# Side-chain preferences at the interface between an antibody Fv and a HicB-like protein

The surface covered by the binder comprises an N-terminal strand, a loop bearing both acidic and hydrophobic side chains, the edge of a helix, and a second loop containing proline and serine. It belongs to a HicB-like antitoxin domain-containing protein from Bradyrhizobium, and the binder is an antibody Fv. All structures and binding outcomes here are computed rather than measured.

Target sequence: MDVTYYVALPFVIADDGLAAGEAVECLSANAAVMRAEALSRKPGCAGAVAFSRTGDPSSGDFSDAKLIRKFGEVPDDLSTL

Starting design: VH: QVQLQESGPGLVKPSETLSLTCTVSGFSLTIKLGHWVRQAPGKGLEWLGVIDIGGSTNYNTPFTSRLTISVDTSKNQFSLKLSSVTAADTAVYYCARGTFLTLEHWGQGTLVTVSS VL: EIVLTQSPDFQSVTPKEKVTITCRASQSVGYLLHWYQQKPDQSPKLLIKHASTLESGIPSRFSGSGSGTDFTLTINSLEAEDAATYYCQQSRDPQFTFGQGTKLEIK

A model of the two together, with the target as the first chain:
Amino acid sequence: MDVTYYVALPFVIADDGLAAGEAVECLSANAAVMRAEALSRKPGCAGAVAFSRTGDPSSGDFSDAKLIRKFGEVPDDLSTL
Amino acid sequence: QVQLQESGPGLVKPSETLSLTCTVSGFSLTIKLGHWVRQAPGKGLEWLGVIDIGGSTNYNTPFTSRLTISVDTSKNQFSLKLSSVTAADTAVYYCARGTFLTLEHWGQGTLVTVSS
Amino acid sequence: EIVLTQSPDFQSVTPKEKVTITCRASQSVGYLLHWYQQKPDQSPKLLIKHASTLESGIPSRFSGSGSGTDFTLTINSLEAEDAATYYCQQSRDPQFTFGQGTKLEIK
């Protein structure tokens, strides 16, 4: 049984470039997009992404993150989400 | 350590609005979802609804006309308003922090009595 | 609406016995069925998620099984502190529903 969940993830400036901040769970794709945009505008935040994952939480088999939108400065390689 | 605390009036008159606030500490509300659940005396659990940090909500269908859940991120709080209450709304009200699947941390609950 | 029906409503049991509680869903929920324990005058506590995954800190005498419409919570060597009401909850539908509860009393 697959489920889909939605996340807004900010990126903050760190010594070695951009670091992921705390992931924020959202109820919909649109909510994740709106939250990611709001996060990207906060002081200390360089950018943010909204993404989803679909998979089986009991087995831990989830697809790669599906990017929905990005705002501001985010890492070029998002495959590690 | 995640902690949740319900607060608000324990007595509400019929036809008025029940209003409760959940204060979250020990972990940021901004990461997980805020839920409300109630339990009438001697009865089972009834899920009321959920809110995310951006203010998006999903309500249990029978309550959609009377229920408002809101969030105040600056205070790490989320709130419940239930309008036009009757004796049937007398219950212990719990706030909980969870995911879109489960309710992981629960407040201690607060009894709200609807009485003249 | 997905209705969850628990069985039995009430059970009086002896310590060290094996206890089985069932939950039946009105339609398939896959494995998106979770179990909570509520001791007298306390808040509910998550025990088992996704049908069979034991939540951190929960004793190993608790286990869950099932998928689809039929689910079981098992307590293998019942202890006196397990006197509580147990609830199943589904999250297949974003409108969460709970079973009516099963109350366990210890003789």
């Amino acid at each position: 049984m697959d489920v889909t969940y939605y996340v807004a993830l900010p990126f903050v400036i760190a010594d070695d470039g951009l670091a992921a901040g705390e992931a924020v769970e959202c109820l919909s794709a649109n909510a994740a997009v709106m939250r990611a945009e709001a996060l990207s505008r906060k002081p200390g935040c360089a950018g943010a992404v909204a993404f989803s994952r679909t998979g089986d939480p009991s087995s831990g088999d989830f697809s790669d993150a599906k990017l929905i939108r990005k705002f501001g400065e985010v890492p070029d390689d998002l495959s590690t989400l | 350590q995640v902690q949740l605390q319900e607060s608000g009036p324990g007595l509400v008159k019929p036809s008025e609005t029940l209003s409760l606030t959940c204060t979250v500490s020990g972990f940021s509300l901004t990461i997980k979802l805020g839920h409300w659940v109630r339990q009438a005396p001697g009865k089972g659990l009834e899920w009321l609804g959920v809110i995310d940090i951006g203010g998006s909500t999903n309500y249990n269908t029978p309550f959609t006309s009377r229920l408002t859940i809101s969030v105040d991120t600056s205070k790490n709080q989320f709130s419940l308003k239930l309008s036009s209450v009757t004796a049937a709304d007398t219950a212990v009200y719990y706030c909980a922090r969870g995911t879109f699947l489960t309710l992981e941390h629960w407040g201690q609950g607060t009894l709200v009595t609807v009485s003249s | 609406e997905i209705v969850l029906t628990q069985s039995p409503d009430f059970q009086s049991v002896t310590p060290k016995e094996k206890v089985t509680i069932t939950c039946r869903a009105s339609q398939s929920v896959g494995y998106l069925l979770h179990w909570y324990q509520q001791k007298p005058d306390q808040s509910p506590k998550l025990l088992i998620k996704h049908a069979s995954t034991l939540e951190s800190g929960i004793p190993s005498r608790f286990s869950g099984s099932g998928s689809g419409t039929d689910f079981t919570l098992t307590i293998n060597s019942l202890e006196a502190e397990d006197a509580a009401t147990y609830y199943c909850q589904q999250s297949r539908d974003p409108q969460f529903t709970f079973g009516q509860g099963t109350k366990l009393e210890i003789k």

Residues are numbered sequentially along each chain, not by an antibody convention. Each trial edits the running best, initially the starting design.

1. Consider heavy I53A, in CDR-H2, where the isoleucine rests against Arg35 of the target helix. Relative to the running best, predicted affinity is raised, and the edit is carried forward. Alanine only grazes target Val24 and Arg35, which suggests that the larger residue crowds this spot.

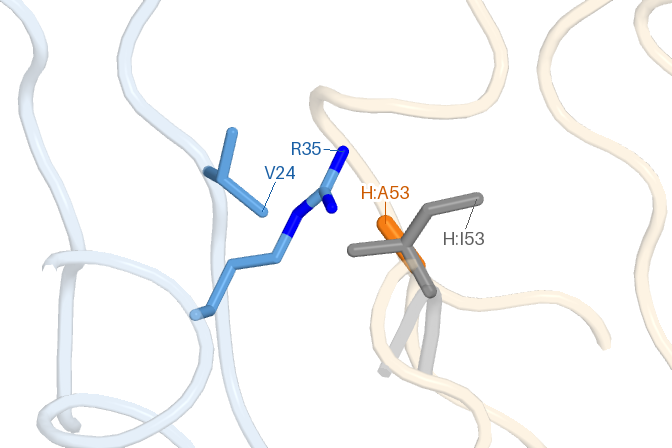
Heavy I53A is shown beside target Val24 and Arg35, with the old side chain in gray, the new one in orange and target residues in blue. Only one of the repeated predictions is pictured each time, with dashes for its possible hydrogen bonds; only those that persist from model to model count as bonds in the text.

2. Light Tyr31, in CDR-L1, lies against target Ser58. When light Y31W is introduced, modelled binding is weakened, so tyrosine stays. The tryptophan contacts target Met1 instead, perhaps because its larger ring fits poorly beside the serine.

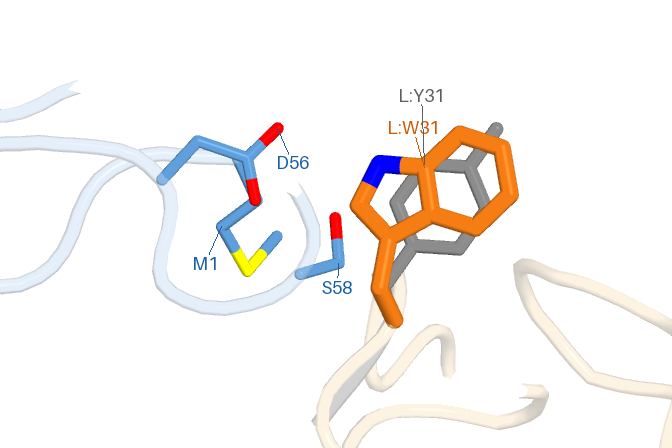
Light Y31W is shown with target Met1, Asp56 and Ser58.

3. Heavy A53F replaces the alanine that skims target Val24 and Arg35. With it in place, the target is predicted to be engaged far worse than by the running best, and alanine is retained. The ring presses on target Arg35. Aromatic rings often pair well with arginine, but here the bulk probably costs more than the contact returns.

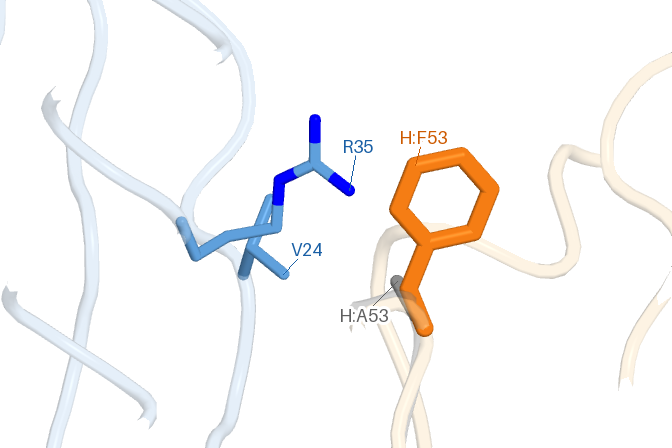
Heavy A53F is shown with target Val24 and Arg35.

4. Consider heavy I31G, in CDR-H1, where the isoleucine contacts target Glu22 and shares a main-chain hydrogen bond with target Glu25. Computed affinity rises, and the edit is kept. Glycine preserves that bond, while both its backbone and neighbouring heavy Thr30 now hydrogen-bond to target Glu22. Removing the hydrophobic side chain plausibly lets the acidic residue reach polar partners.

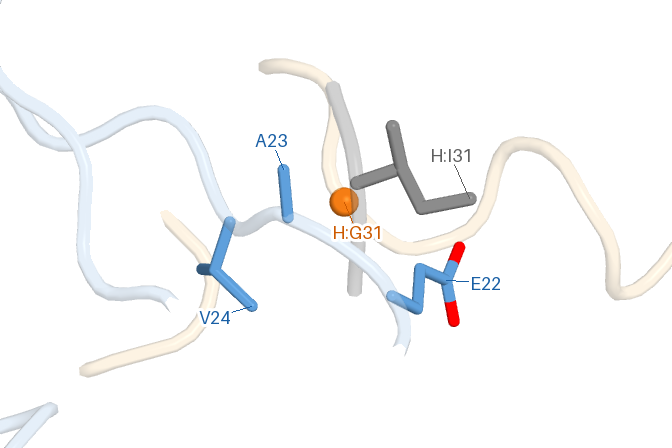
Heavy I31G is shown with target Glu22, Ala23 and Val24.

5. Light Leu32, in CDR-L1, sits against target Val3 and Pro57. When light L32M is introduced, predicted binding is greatly weakened, and the edit is dropped. Methionine reaches the same residues, but heavy Phe100 loses its contact with target Thr4. Branched leucine may support the neighbouring packing better, although the contacts hardly explain so large a loss.

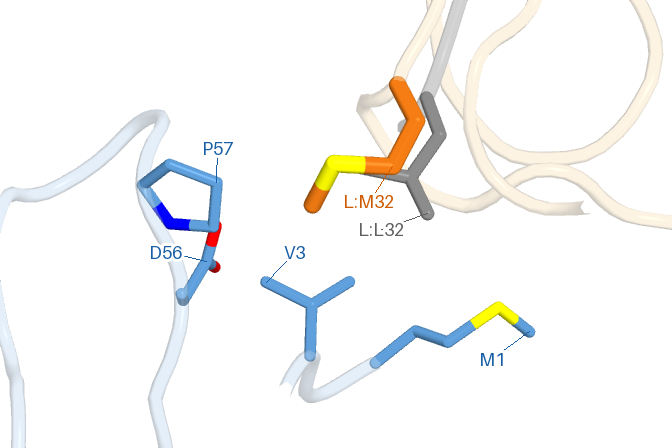
Light L32M is shown with target Met1, Val3, Asp56 and Pro57.

6. Heavy A53F recurs, now in a design carrying heavy Gly31, where the alanine still brushes target Val24 and Arg35. With this edit in place, modelled engagement is again far worse, and alanine remains. The ring meets both target residues, while light Tyr31 leaves target Ser58, suggesting that bulk here disturbs the seating of the whole Fv.

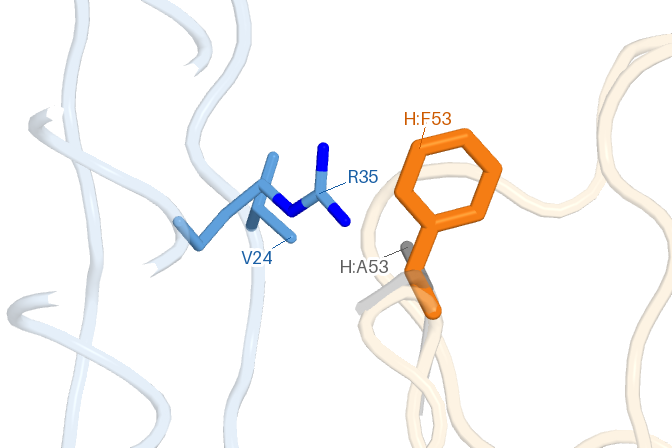
Heavy A53F is drawn beside target Val24 and Arg35.

7. Consider heavy F100D, in CDR-H3, where the phenylalanine covers Val3, Thr4 and Tyr5 of the target strand and its backbone hydrogen-bonds to target Glu25. Predicted affinity is sharply lowered, and the edit is discarded. The Fv adopts a different pose, with the aspartate hydrogen-bonding to target Ser28 and touching target Ala31. A short, acidic side chain probably cannot cover the strand and may be repelled by the nearby glutamate.

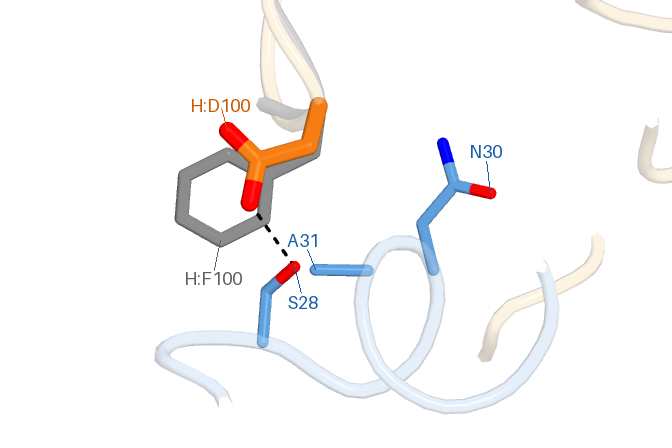
Heavy F100D is shown with target Ser28, Asn30 and Ala31, the earlier binder being laid onto the variant's pose.

8. Heavy Ser28, in CDR-H1, lightly touches target Glu22, and heavy Leu101, in CDR-H3, rests on target Pro57. When heavy S28R/L101R is introduced, computed binding is much weakened, and neither edit is kept. The Fv can no longer be placed reliably, so its contacts are unknown. Forcing a charge into the leucine's hydrophobic site is a plausible cause, but the two edits are not separated.

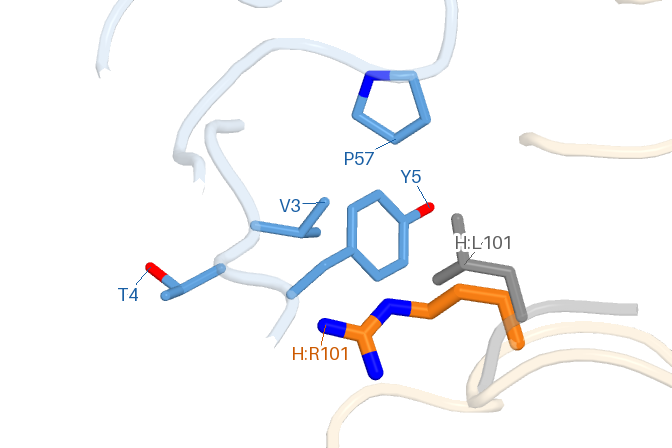
Heavy L101R is shown with target Val3, Thr4, Tyr5 and Pro57.

9. Heavy G54Q/F100M alters a CDR-H2 glycine at the fringe of target Arg35 and the phenylalanine covering target Val3, Thr4 and Tyr5. With both in place, the target is expected to be engaged far worse, and the running best stands. Glutamine reaches target Ala31 and Met34, while methionine keeps the ring's contacts except target Thr4. Heavy Leu101 gains target Val3, but heavy Thr30 loses its hydrogen bond to target Glu22. Either crowding at the helix or poorer coverage of the strand could be responsible.

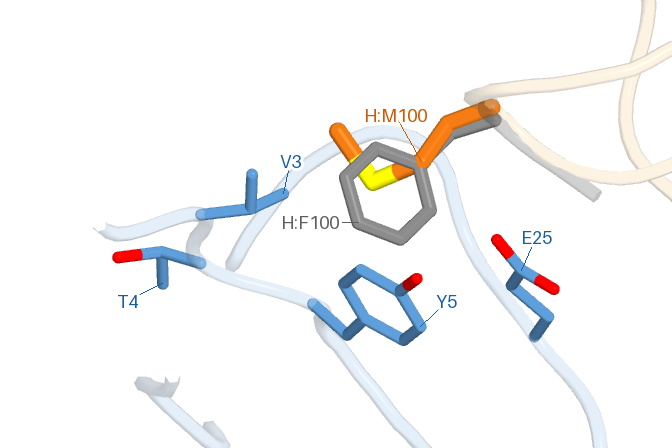
Heavy F100M is shown with target Val3, Thr4, Tyr5 and Glu25.

10. Consider heavy A53V, a modest enlargement of the alanine that just reaches target Val24 and Arg35. Relative to the running best, modelled affinity is lowered, so alanine is kept. Valine contacts both residues more fully, yet ranks below alanine as isoleucine and phenylalanine do, consistent with a site that has little spare room.

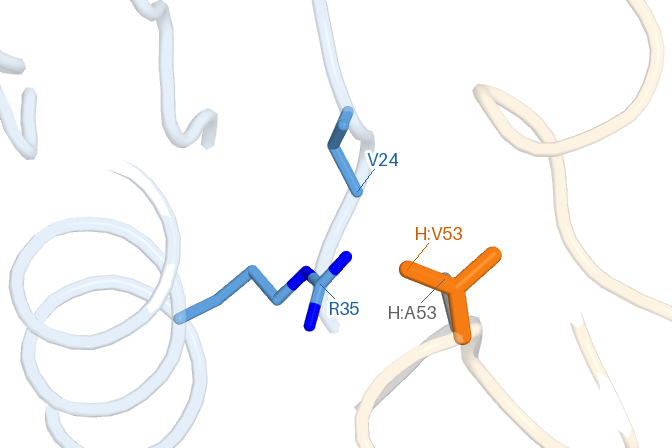
Heavy A53V is shown with target Val24 and Arg35.

11. Heavy Ser56, in CDR-H2, makes glancing contact with target Leu27 and Ala31. When heavy S56I is introduced, predicted binding is weakened, and serine stays. Isoleucine settles against both hydrophobic residues, an apparently favourable change, so the contacts do not explain the result.

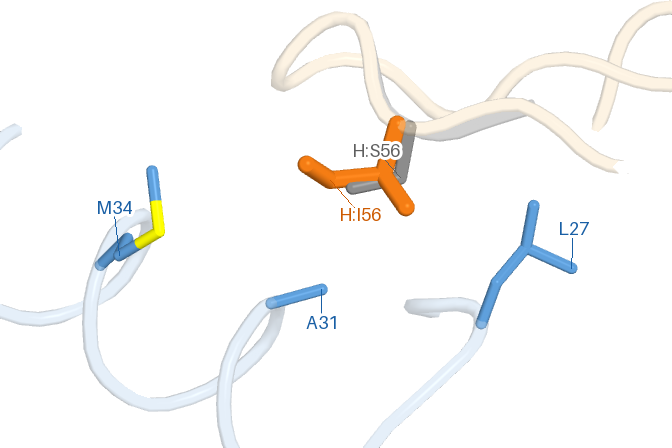
Heavy S56I is shown with target Leu27, Ala31 and Met34.

12. Heavy L29S/F100K changes a CDR-H1 leucine with no consistent target contact and the phenylalanine on target Val3, Thr4 and Tyr5. With the pair in place, the target is predicted to be engaged better, and both edits are carried forward. Serine brushes target Glu22. Lysine still lies along target Val3 and Tyr5, keeps the backbone bond to target Glu25, and adds a hydrogen bond to the main chain of target Thr4. Heavy Leu101 gains target Val3, and light Leu32 exchanges target Pro57 for Met1. Lysine may suit the strand by combining a long hydrocarbon stem with a donor tip, although neither edit is tested alone.

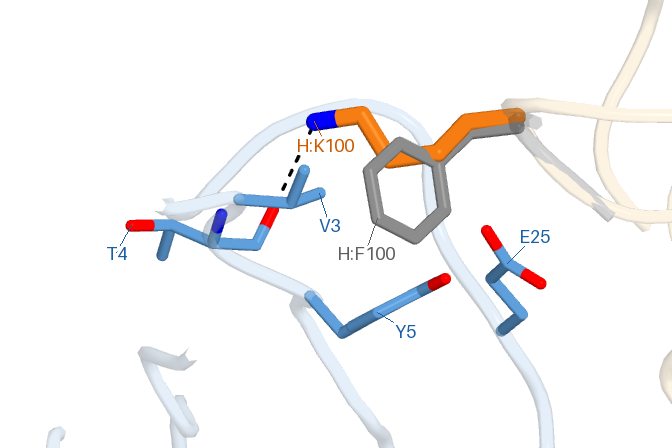
Heavy F100K is shown with target Val3, Thr4, Tyr5 and Glu25.

13. Consider heavy S56L/light R92M, which replaces the serine bordering target Leu27 and Ala31 and the CDR-L3 arginine lying against target Met1. Computed affinity falls, and both edits are dropped. Leucine contacts target Leu27 and methionine stays on target Met1, but the bond from heavy Thr30 to target Glu22 disappears. That loss may contribute, though it cannot be assigned to either edit.

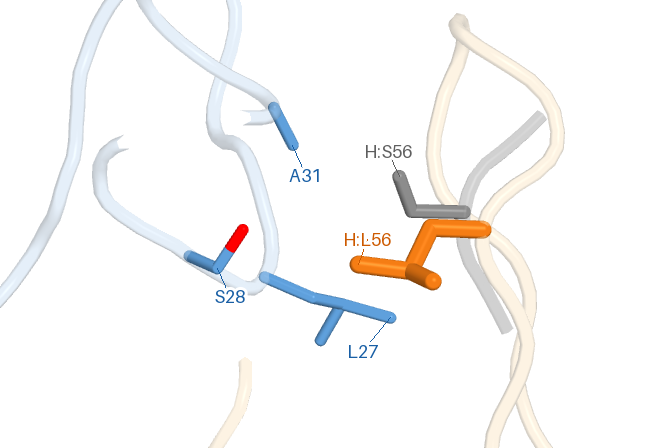
Heavy S56L is shown with target Leu27, Ser28 and Ala31.

14. Heavy Gly31 pairs with the backbone of target Glu25, while heavy Asp52, in CDR-H2, contacts target Cys26 and Leu27 and hydrogen-bonds to the latter's main chain. When heavy G31N/D52G is introduced, modelled binding is severely weakened, and the pair is rejected. No dependable pose emerges. Losing the aspartate's hold on the loop is a likely cause, but the asparagine may also interfere.

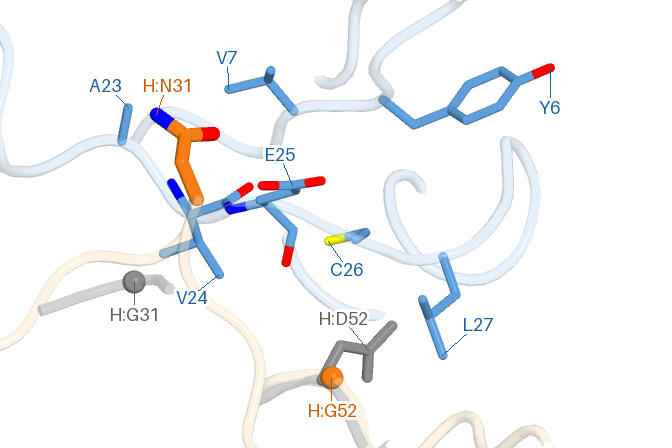
Heavy G31N/D52G is laid onto the earlier design's pose, beside target Tyr6, Val7 and Ala23 through Leu27.

15. Heavy S56G/T99A trims the serine near target Leu27 and Ala31 and a CDR-H3 threonine that grazes target Glu25. With these edits in place, predicted engagement is far worse, and neither is retained. Glycine still skims target Leu27, and alanine target Glu25. Elsewhere, heavy Lys100 lets go of target Val3 and Thr4, and heavy Thr30 loses its bond to target Glu22. Light Tyr31 and Leu32 reach target Gly60 and Phe62, respectively, and light Arg92 bonds to the backbone of target Met1. The Fv seems to tilt toward its light chain at the expense of more useful heavy-chain contacts.

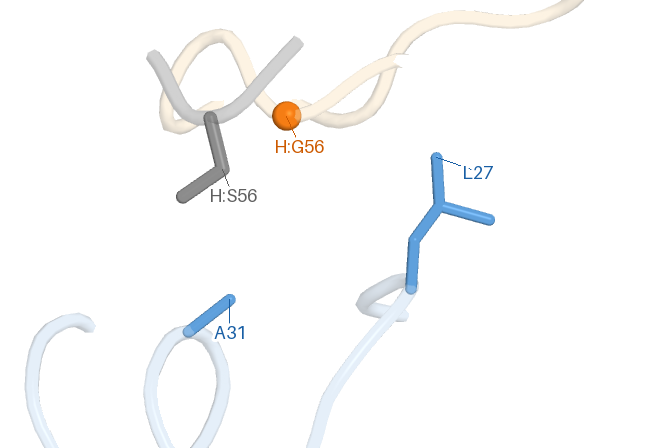
Heavy S56G is shown with target Leu27 and Ala31.

16. Heavy Thr99 lies at the edge of target Glu25, and light Tyr31 rests on target Ser58. When heavy T99S/light Y31T is introduced, predicted binding is improved, and both edits are kept. Serine remains in faint contact with target Glu25, while the new threonine only brushes target Met1, Asp56 and Ser58. Smaller side chains that retain a hydroxyl may ease the fit, but the contacts offer no clear explanation and the edits are not isolated.

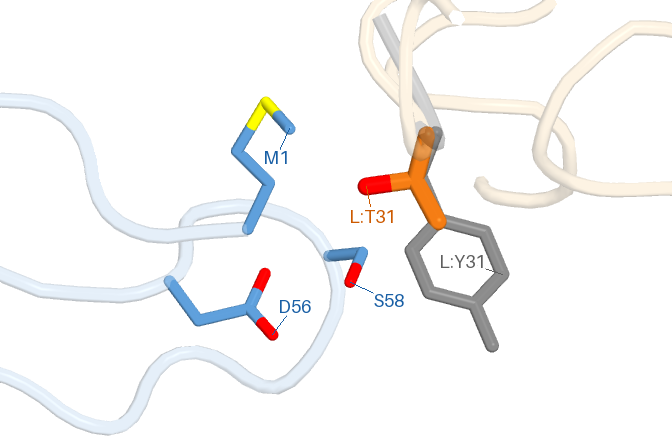
Light Y31T is shown with target Met1, Asp56 and Ser58.

The best design overall is that of trial 16, carrying heavy L29S/I31G/I53A/T99S/F100K and light Y31T. Its interface is modelled with confidence, and its predicted binding is far better than that of the starting design.

Final design: VH: QVQLQESGPGLVKPSETLSLTCTVSGFSSTGKLGHWVRQAPGKGLEWLGVIDAGGSTNYNTPFTSRLTISVDTSKNQFSLKLSSVTAADTAVYYCARGSKLTLEHWGQGTLVTVSS VL: EIVLTQSPDFQSVTPKEKVTITCRASQSVGTLLHWYQQKPDQSPKLLIKHASTLESGIPSRFSGSGSGTDFTLTINSLEAEDAATYYCQQSRDPQFTFGQGTKLEIK

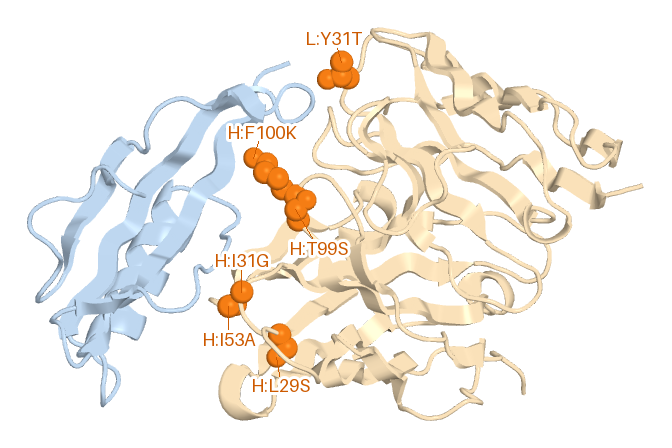
The whole final complex is shown with the target in pale blue, the binder in pale orange and the side chains that differ from the start as orange spheres.

The predictions favour a binder that holds the target loop from Glu22 to Leu27 through hydrogen bonds from heavy Thr30, Gly31 and Asp52, with hydrophobic heavy Leu33 and Val50 against target Leu27. On the target strand, they favour a long side chain at heavy position 100 that can both pack and donate a hydrogen bond, as lysine does in the company of heavy Ser29. Heavy Leu101 and light Leu32 supply the surrounding hydrophobic contacts, while light His50 covers target Pro57 and Ser58 and light Arg92 covers target Met1. Small residues are preferred at the margins: alanine at heavy 53, serine at heavy 56 and, as a pair, serine at heavy 99 and threonine at light 31.

The predictions disfavour bulk at heavy 53, isoleucine at heavy 56, aspartate at heavy 100, tryptophan at light 31 and methionine at light 32. Paired edits suggest, less firmly, avoiding a charge at heavy 101 or the removal of heavy Asp52. Beside the target helix in particular, added contact repeatedly accompanies weaker predicted binding.